# Tuning a helical minibinder against an ABM domain-containing protein

A tryptophan on a loop is the most distinctive residue of this site on the target, an ABM domain-containing protein. The site also includes nonpolar side chains, several aspartates and part of a sheet. The binder is a helical protein of 84 residues.

Target sequence: MFVLVPLCDVPSREKSDRLLELIARIAPFTARSEPECRAYAWFRNAEDTDAVPGHWVRGIEVYETQEANRETHRAGEAYREFRAAVAAEGLLNGYPDMRFWRATGVGFLTRAPINMMADREATKNQYIIVQDLSPKQGAKSKVLDTLGSVVNSVESVSSVGSFWVLERENKEDGDDVIVFARFDCKNSYEAFMATDAGQTWKTVGDLCQAALTTTWTEAGIGFLGR

Starting binder: MAEKLVKGFSWPVRLAILDLKHKGDEKSKKFLEELEKLAKKYVEKGETKEALKEVLKELKKAYKKIFGSDYLASAVKESIKFIE

A model of the two together, with the target as the first chain:
């Protein structure tokens, strides 16, 4: 499995809306016609901070092979229209974060397949956490162990639809870790963070040289799992 | 300003800067001040690829001085290759 967790520097709210409109045209085609794409979902920023402005957007994409992204997904008509519009309308400030990730074996992408495009009532309040972690030298295994303890508690918490721990696809590129977590609503996330498991999750930052947590809202775009 | 400079960096360096902005502690603020000084130097040197590479090397040194860590070394090396 080859995973992208794109972070897009978008210049304004209006351009963020336009970008997501174009992506919303891609997502149905990918769902119907790209069986090697196991997830394709895009989100709005839930916050507006100096570090990560509110008009930045983020996604998650999961492919069986790198070719399923580089050749099949990028060959689609809606994708090519999206790329043309990005260039012509200045929708991005430089390249998004397009590094490849892979599953560490800790956690899960989704409990069951979910389609944000079709299942609006079930999905409209979803609250997404993406955590970018850089473990201190020699601390990656302890980070994974600590997240494994959190995942053990998460398995019985039905309000958590995703809690997935990713590492660089090529280990030689670094020890970076991403956590992709999905709650049925913001209140569920806040309640979880108050539990012992949520407090354990907070301790991961003490093992890291850098730890950036960003929060995102569901935008009706895409699907997780098949 | 530093925003224009940062767009020339690879994402591992950019994410490190975003994390420091988010933390906002004394050491992070000190590093971000150094980044602003380097951004001014970058402009003074004509915003060339060579100036950008020099800034990245100085950024790695500033990080080590402030945090006592070679954390940025690999990310800076990758960013220098990205410029070329």
């Amino acid at each position: 499995m080859f995973v992208l967790v794109p972070l897009c520097d978008v210049p304004s709210r209006e351009k963020s809306d336009r970008l997501l409109e174009l992506i919303a045209r891609i997502a149905p085609f990918t769902a119907r016609s790209e069986p090697e794409c196991r997830a394709y979902a895009w989100f709005r920023n839930a916050e507006d901070t100096d570090a990560v402005p509110g008009h930045w957007v983020r996604g998650i994409e999961v492919y069986e092979t790198q070719e399923a992204n580089r050749e099949t997904h990028r060959a689609g008509e809606a994708y090519r229209e999206f790329r043309a519009a990005v260039a012509a309308e200045g929708l991005l400030n430089g390249y998004p974060d397009m590094r490849f990730w892979r599953a560490t074996g800790v956690g899960f992408l989704t409990r069951a397949p979910i389609n944000m495009m079709a299942d609006r009532e079930a999905t409209k309040n979803q609250y997404i956490i993406v955590q970018d972690l850089s473990p201190k030298q020699g601390a990656k295994s302890k980070v994974l162990d600590t997240l494994g303890s959190v995942v053990n508690s998460v398995e019985s918490v039905s309000s958590v639809g995703s809690f997935w721990v990713l590492e660089r696809e090529n280990k030689e590129d670094g020890d970076d870790v991403i956590v992709f977590a999905r709650f049925d609503c913001k209140n569920s996330y806040e309640a979880f963070m108050a539990t012992d498991a949520g407090q354990t999750w907070k301790t991961v930052g003490d093992l890291c040289q850098a730890a950036l947590t960003t929060t995102w809202t569901e935008a009706g775009i895409g699907f997780l799992g098949r | 300003m530093a925003e224009k400079l940062v767009k020339g960096f690879s994402w591992p360096v950019r994410l490190a800067i975003l994390d420091l902005k988010h933390k906002g502690d004394e050491k992070s603020k000190k590093f971000l001040e150094e980044l602003e000084k380097l951004a001014k130097k970058y402009v003074e040197k004509g915003e060339t690829k060579e100036a950008l590479k020099e800034v990245l090397k100085e950024l790695k040194k500033a990080y080590k001085k402030i945090f006592g860590s070679d954390y940025l070394a690999s990310a800076v090396k990758e960013s220098i290759k990205f410029i070329e």

All structures and outcomes here are computed rather than measured, so real binding may differ. Each step modifies the best design so far, called the incumbent, and is compared with it. Replacements are always in the binder.

## Step 1: W11→M, K21→L, Y71→L

On helix 2, W11 rests against target L7, W56, P96 and D97 and hydrogen-bonds to the backbone of Y95 and P96, while K21 touches target A51. Loop residue Y71 hydrogen-bonds to target S134 and lies against Q209 and A210.

Our read on this trio: probably a loss in predicted affinity. The variant has no reliable placement on the target. Losing two aromatic rings and their hydrogen-bonding groups may be responsible, but the three effects cannot be separated.

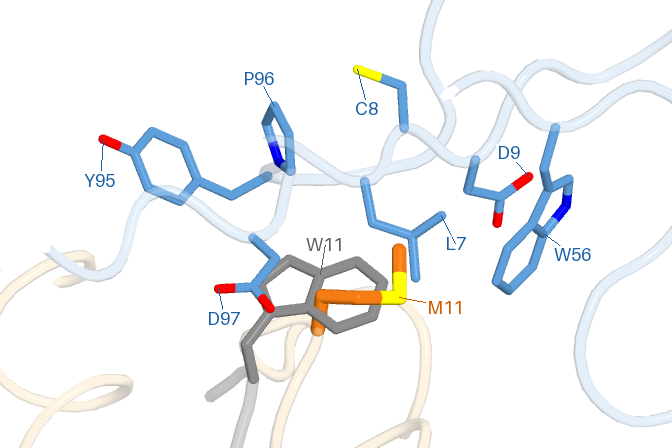
W11→M near target L7, W56 and P96, with the old side chain gray, the new one orange and target residues blue. Dashes in these pictures mark polar contacts in a single prediction; some don't hold up in repeat predictions, and the text doesn't count them.

## Step 2: R14→S, D19→N, Y71→D

On helix 2, R14 forms a salt bridge with target D9, and D19 touches target A210 and hydrogen-bonds to the A211 backbone. Y71 lies against target S134, Q209 and A210.

Think of this set as a large downgrade to predicted binding. No clear bound arrangement emerges. Removing a positive charge and a ring could both contribute.

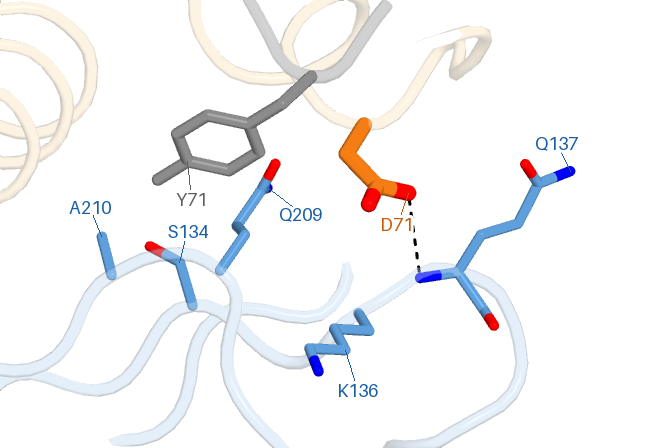
Y71→D beside target S134, Q209 and A210.

## Step 3: D19→G

This replacement removes the side chain that meets target A210 and the A211 backbone.

D19→G makes predicted binding weaker. The new contacts are uncertain, but glycine offers little packing surface and may loosen helix 2.

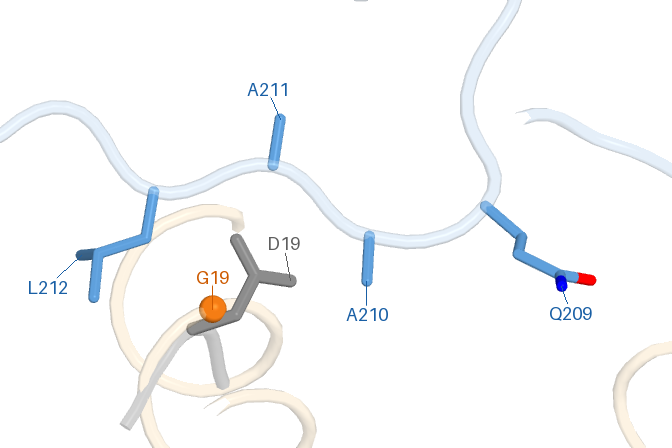
D19→G with target A210, A211 and L212.

## Step 4: P12→D

P12, early in helix 2, sits against target R99.

In this model, P12→D appears to leave the binder much worse at binding the target. Although aspartate could in principle pair with arginine, no dependable complex results. Proline may shape the start of the helix, or nearby target aspartates may repel the added charge.

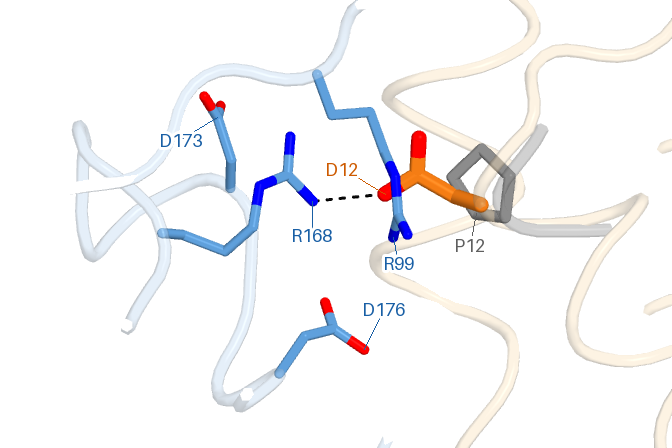
P12→D with target R99, D173 and D176.

## Step 5: W11→N

Here W11 changes alone, at its seat among target L7, W56, P96 and D97.

If W11→N were made, binding would be expected to suffer severely. The binder's position becomes uncertain. Asparagine can donate hydrogen bonds, but it is probably too small and polar to stand in for the indole ring.

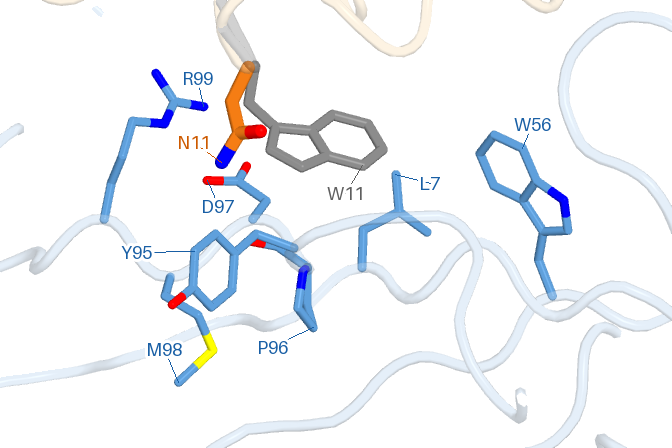
W11→N laid onto the incumbent's pose, with target L7, W56, P96 and D97.

## Step 6: K23→S

K23, on helix 2, hydrogen-bonds to the backbone of target Q209.

Our read on K23→S: probably a large loss in predicted affinity. There is no trustworthy placement to explain why. The hydrogen bond need not be the cause, since serine also removes a positive charge and favors helices less.

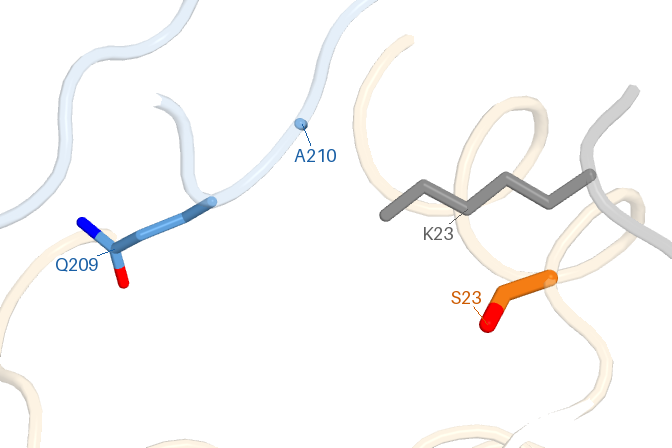
K23→S near target Q209 and A210.

## Step 7: R14→Y

R14, the salt-bridge partner of target D9, now changes alone.

Think of R14→Y as a major downgrade to modelled binding. The variant finds no convincing fit. Tyrosine cannot form a salt bridge, which suggests that charge matters more here than bulk.

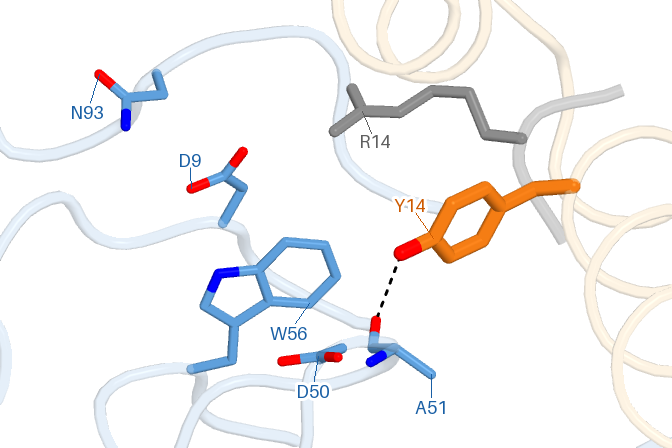
R14→Y with target D9, D50 and W56.

## Step 8: A75→K

A75 sits on helix 5 and has no consistent contact with the target.

A75→K makes predicted binding much stronger, and this variant replaces the starting design as incumbent. K75 forms a salt bridge with target D176. The long, positive side chain likely spans a gap that alanine cannot, adding an attachment outside helix 2.

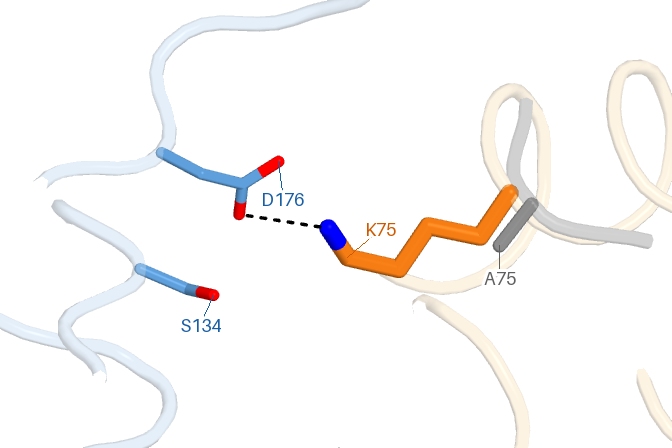
A75→K with target S134 and D176.

## Step 9: L18→Q, Y71→K, K75→H

L18, on helix 2, nestles against target A51, W56 and L212. Y71 meets target S134, Q209 and A210, and K75 pairs with target D176.

In this model, the three replacements appear to leave the binder far worse at binding. Its contacts cannot be assigned reliably. Lost nonpolar packing and a mostly neutral histidine facing D176 are plausible causes, though neither is isolated.

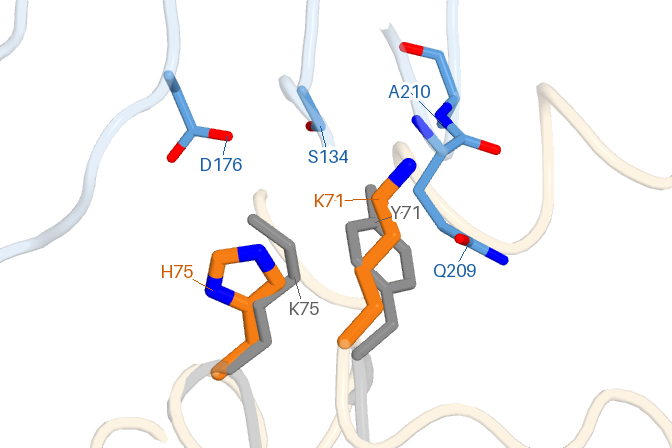
Y71→K and K75→H laid onto the incumbent's pose, with target S134, D176 and Q209.

## Step 10: K7→S

K7, on helix 1, leans against target N93.

If K7→S were made, binding would be expected to improve, so S7 joins K75 in the incumbent. Serine still touches N93 and gains no partner, leaving the improvement unexplained by the contacts.

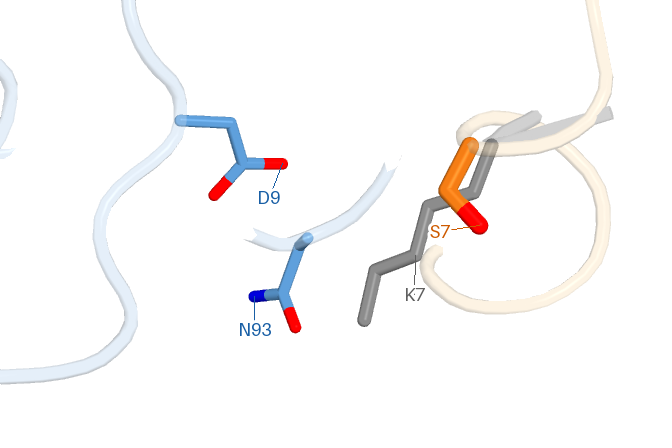
K7→S beside target D9 and N93.

## Step 11: L18→P, K21→F, Y71→Q

L18 contacts target A51, W56 and L212, and K21 also reaches A51. Y71 supplies a ring and a hydrogen bond at target S134.

Our read on this combination: probably a steep loss in predicted affinity. No well-defined complex emerges. Proline within helix 2 is a likely culprit because it interrupts backbone hydrogen bonding, but the other replacements may share the blame.

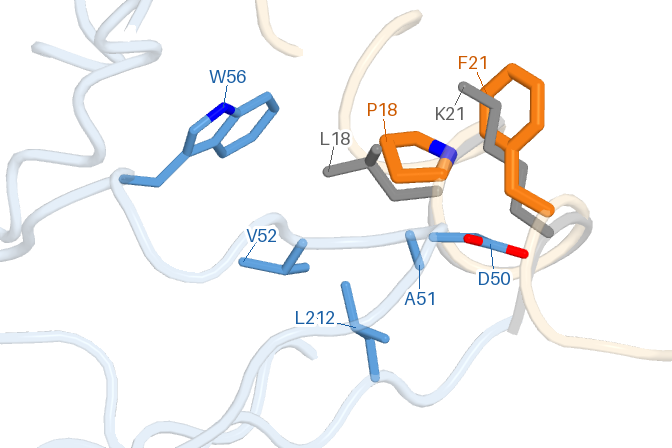
L18→P and K21→F laid onto the incumbent's pose, with target A51, W56 and L212.

## Step 12: P12→Y, L18→F, Y63→N

P12 touches target R99, and L18 occupies the nonpolar patch by target W56. Y63, on helix 4, hydrogen-bonds to target Q209.

Think of these replacements as a large downgrade to computed binding. How the variant would sit is unclear. Two bulkier residues might crowd the interface, and asparagine may fall short of Q209, but none is tested alone.

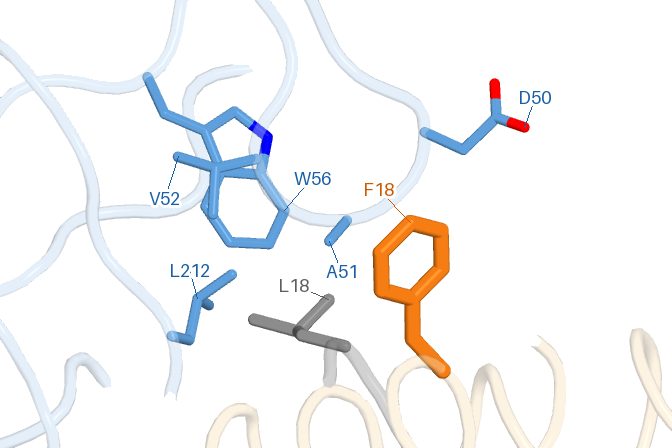
L18→F among target A51, W56 and L212.

## Step 13: S7→R, G8→N, D19→Y

On helix 1, S7 touches target N93, while G8 has no regular partner. D19 meets target A210 and hydrogen-bonds to the A211 backbone.

Together these replacements make predicted binding stronger, and all three enter the incumbent. R7 keeps the N93 contact and adds a salt bridge to target D9, while N8 makes no lasting contact. Y19 lies against A210 and A211 without the old hydrogen bond, and binder K23 loses its bond to the target Q209 backbone. The new charge pair and ring packing may outweigh those losses, though no single replacement can take the credit.

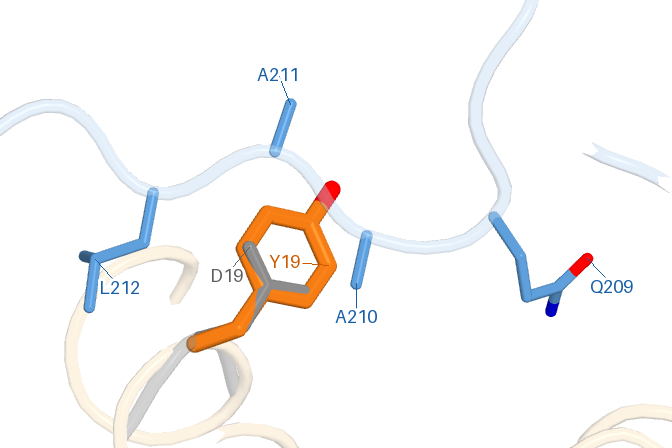
D19→Y with target Q209, A210 and A211.

## Step 14: N8→K, W11→I, Y19→S

N8 has no steady partner. W11 sits by target L7 and W56, bonded to the Y95 and P96 backbone, and Y19 covers target A210 and A211.

In this model, the set appears to leave the binder much worse at binding. K8 remains unengaged. I11 keeps tryptophan's packing partners but loses its hydrogen bonds, and S19 trades packing for a bond to the A211 backbone.

Elsewhere, binder R7 parts from target D9 and N93, and binder L18 from W56. Binder P12, R14 and L15 gain contacts with target D97, W56 and L7, respectively. This suggests that the interface resettles less favorably around the smaller side chains.

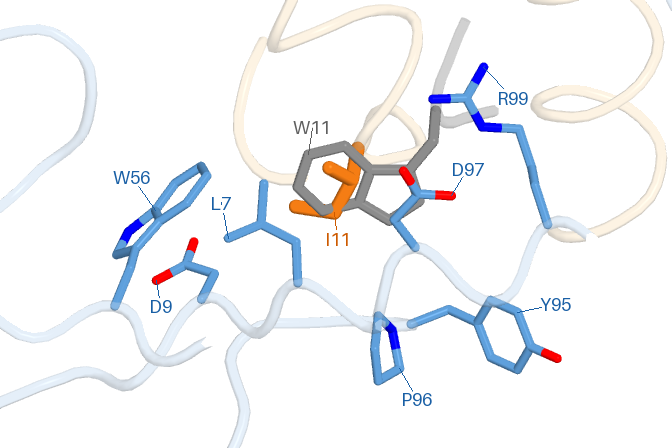
W11→I with target L7, W56, Y95 and P96.

## Step 15: L15→W

L15, on helix 2, only grazes target L7, D97, R99, D132 and L212.

If L15→W were made, binding would be expected to stay about the same, so the incumbent keeps leucine. W15 presses against target L7, R58, D132 and L212 and hydrogen-bonds to D97. Binder W11 gains contact with target R99, and binder Y19 with D132 and L212, but K75 loses its salt bridge to target D176. The gains and the loss may cancel.

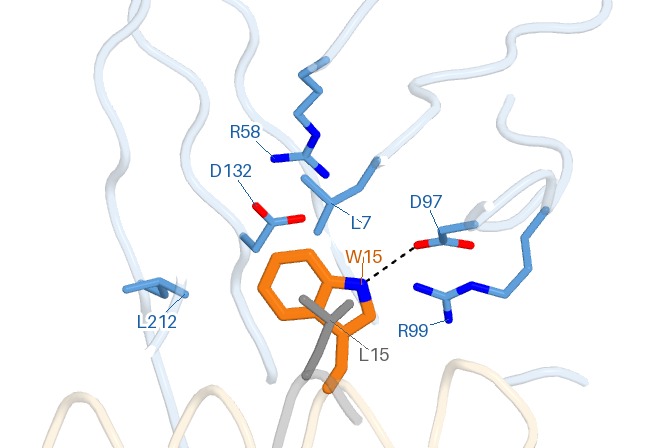
L15→W among target L7, R58, D97, D132 and L212.

## The best design and what the target favors

The best design comes from step 13 and carries K7→R, G8→N, D19→Y and A75→K relative to the start. Its predicted binding is far better, and its interface is modelled with confidence.

Final binder: MAEKLVRNFSWPVRLAILYLKHKGDEKSKKFLEELEKLAKKYVEKGETKEALKEVLKELKKAYKKIFGSDYLASKVKESIKFIE

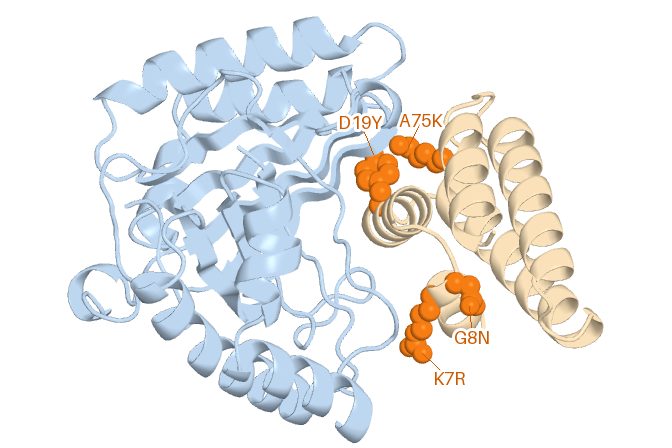
The final complex, with the target pale blue, the binder pale orange and side chains that differ from the start as orange spheres.

The predictions favor an interface built on binder helix 2. Position 11 suits tryptophan, which both packs beside target W56 and bonds to the loop backbone. Proline is favored at 12 and lysine at 23, although K23 ends without its original contact. Support for nonpolar L18 and for tyrosines at 19, 63 and 71, facing the target's strands, comes only from combined replacements.

They also favor long, positive side chains within reach of target aspartates: R7 and R14 at D9, and K75 at D176. Binder E78 lies near target D173, a possible repulsion that remains untested.

The predictions argue against shrinking W11, removing the charge at 14, placing an acid at 12, or putting glycine or proline in the middle of helix 2. Extra bulk at 15 adds contacts without an expected gain in binding.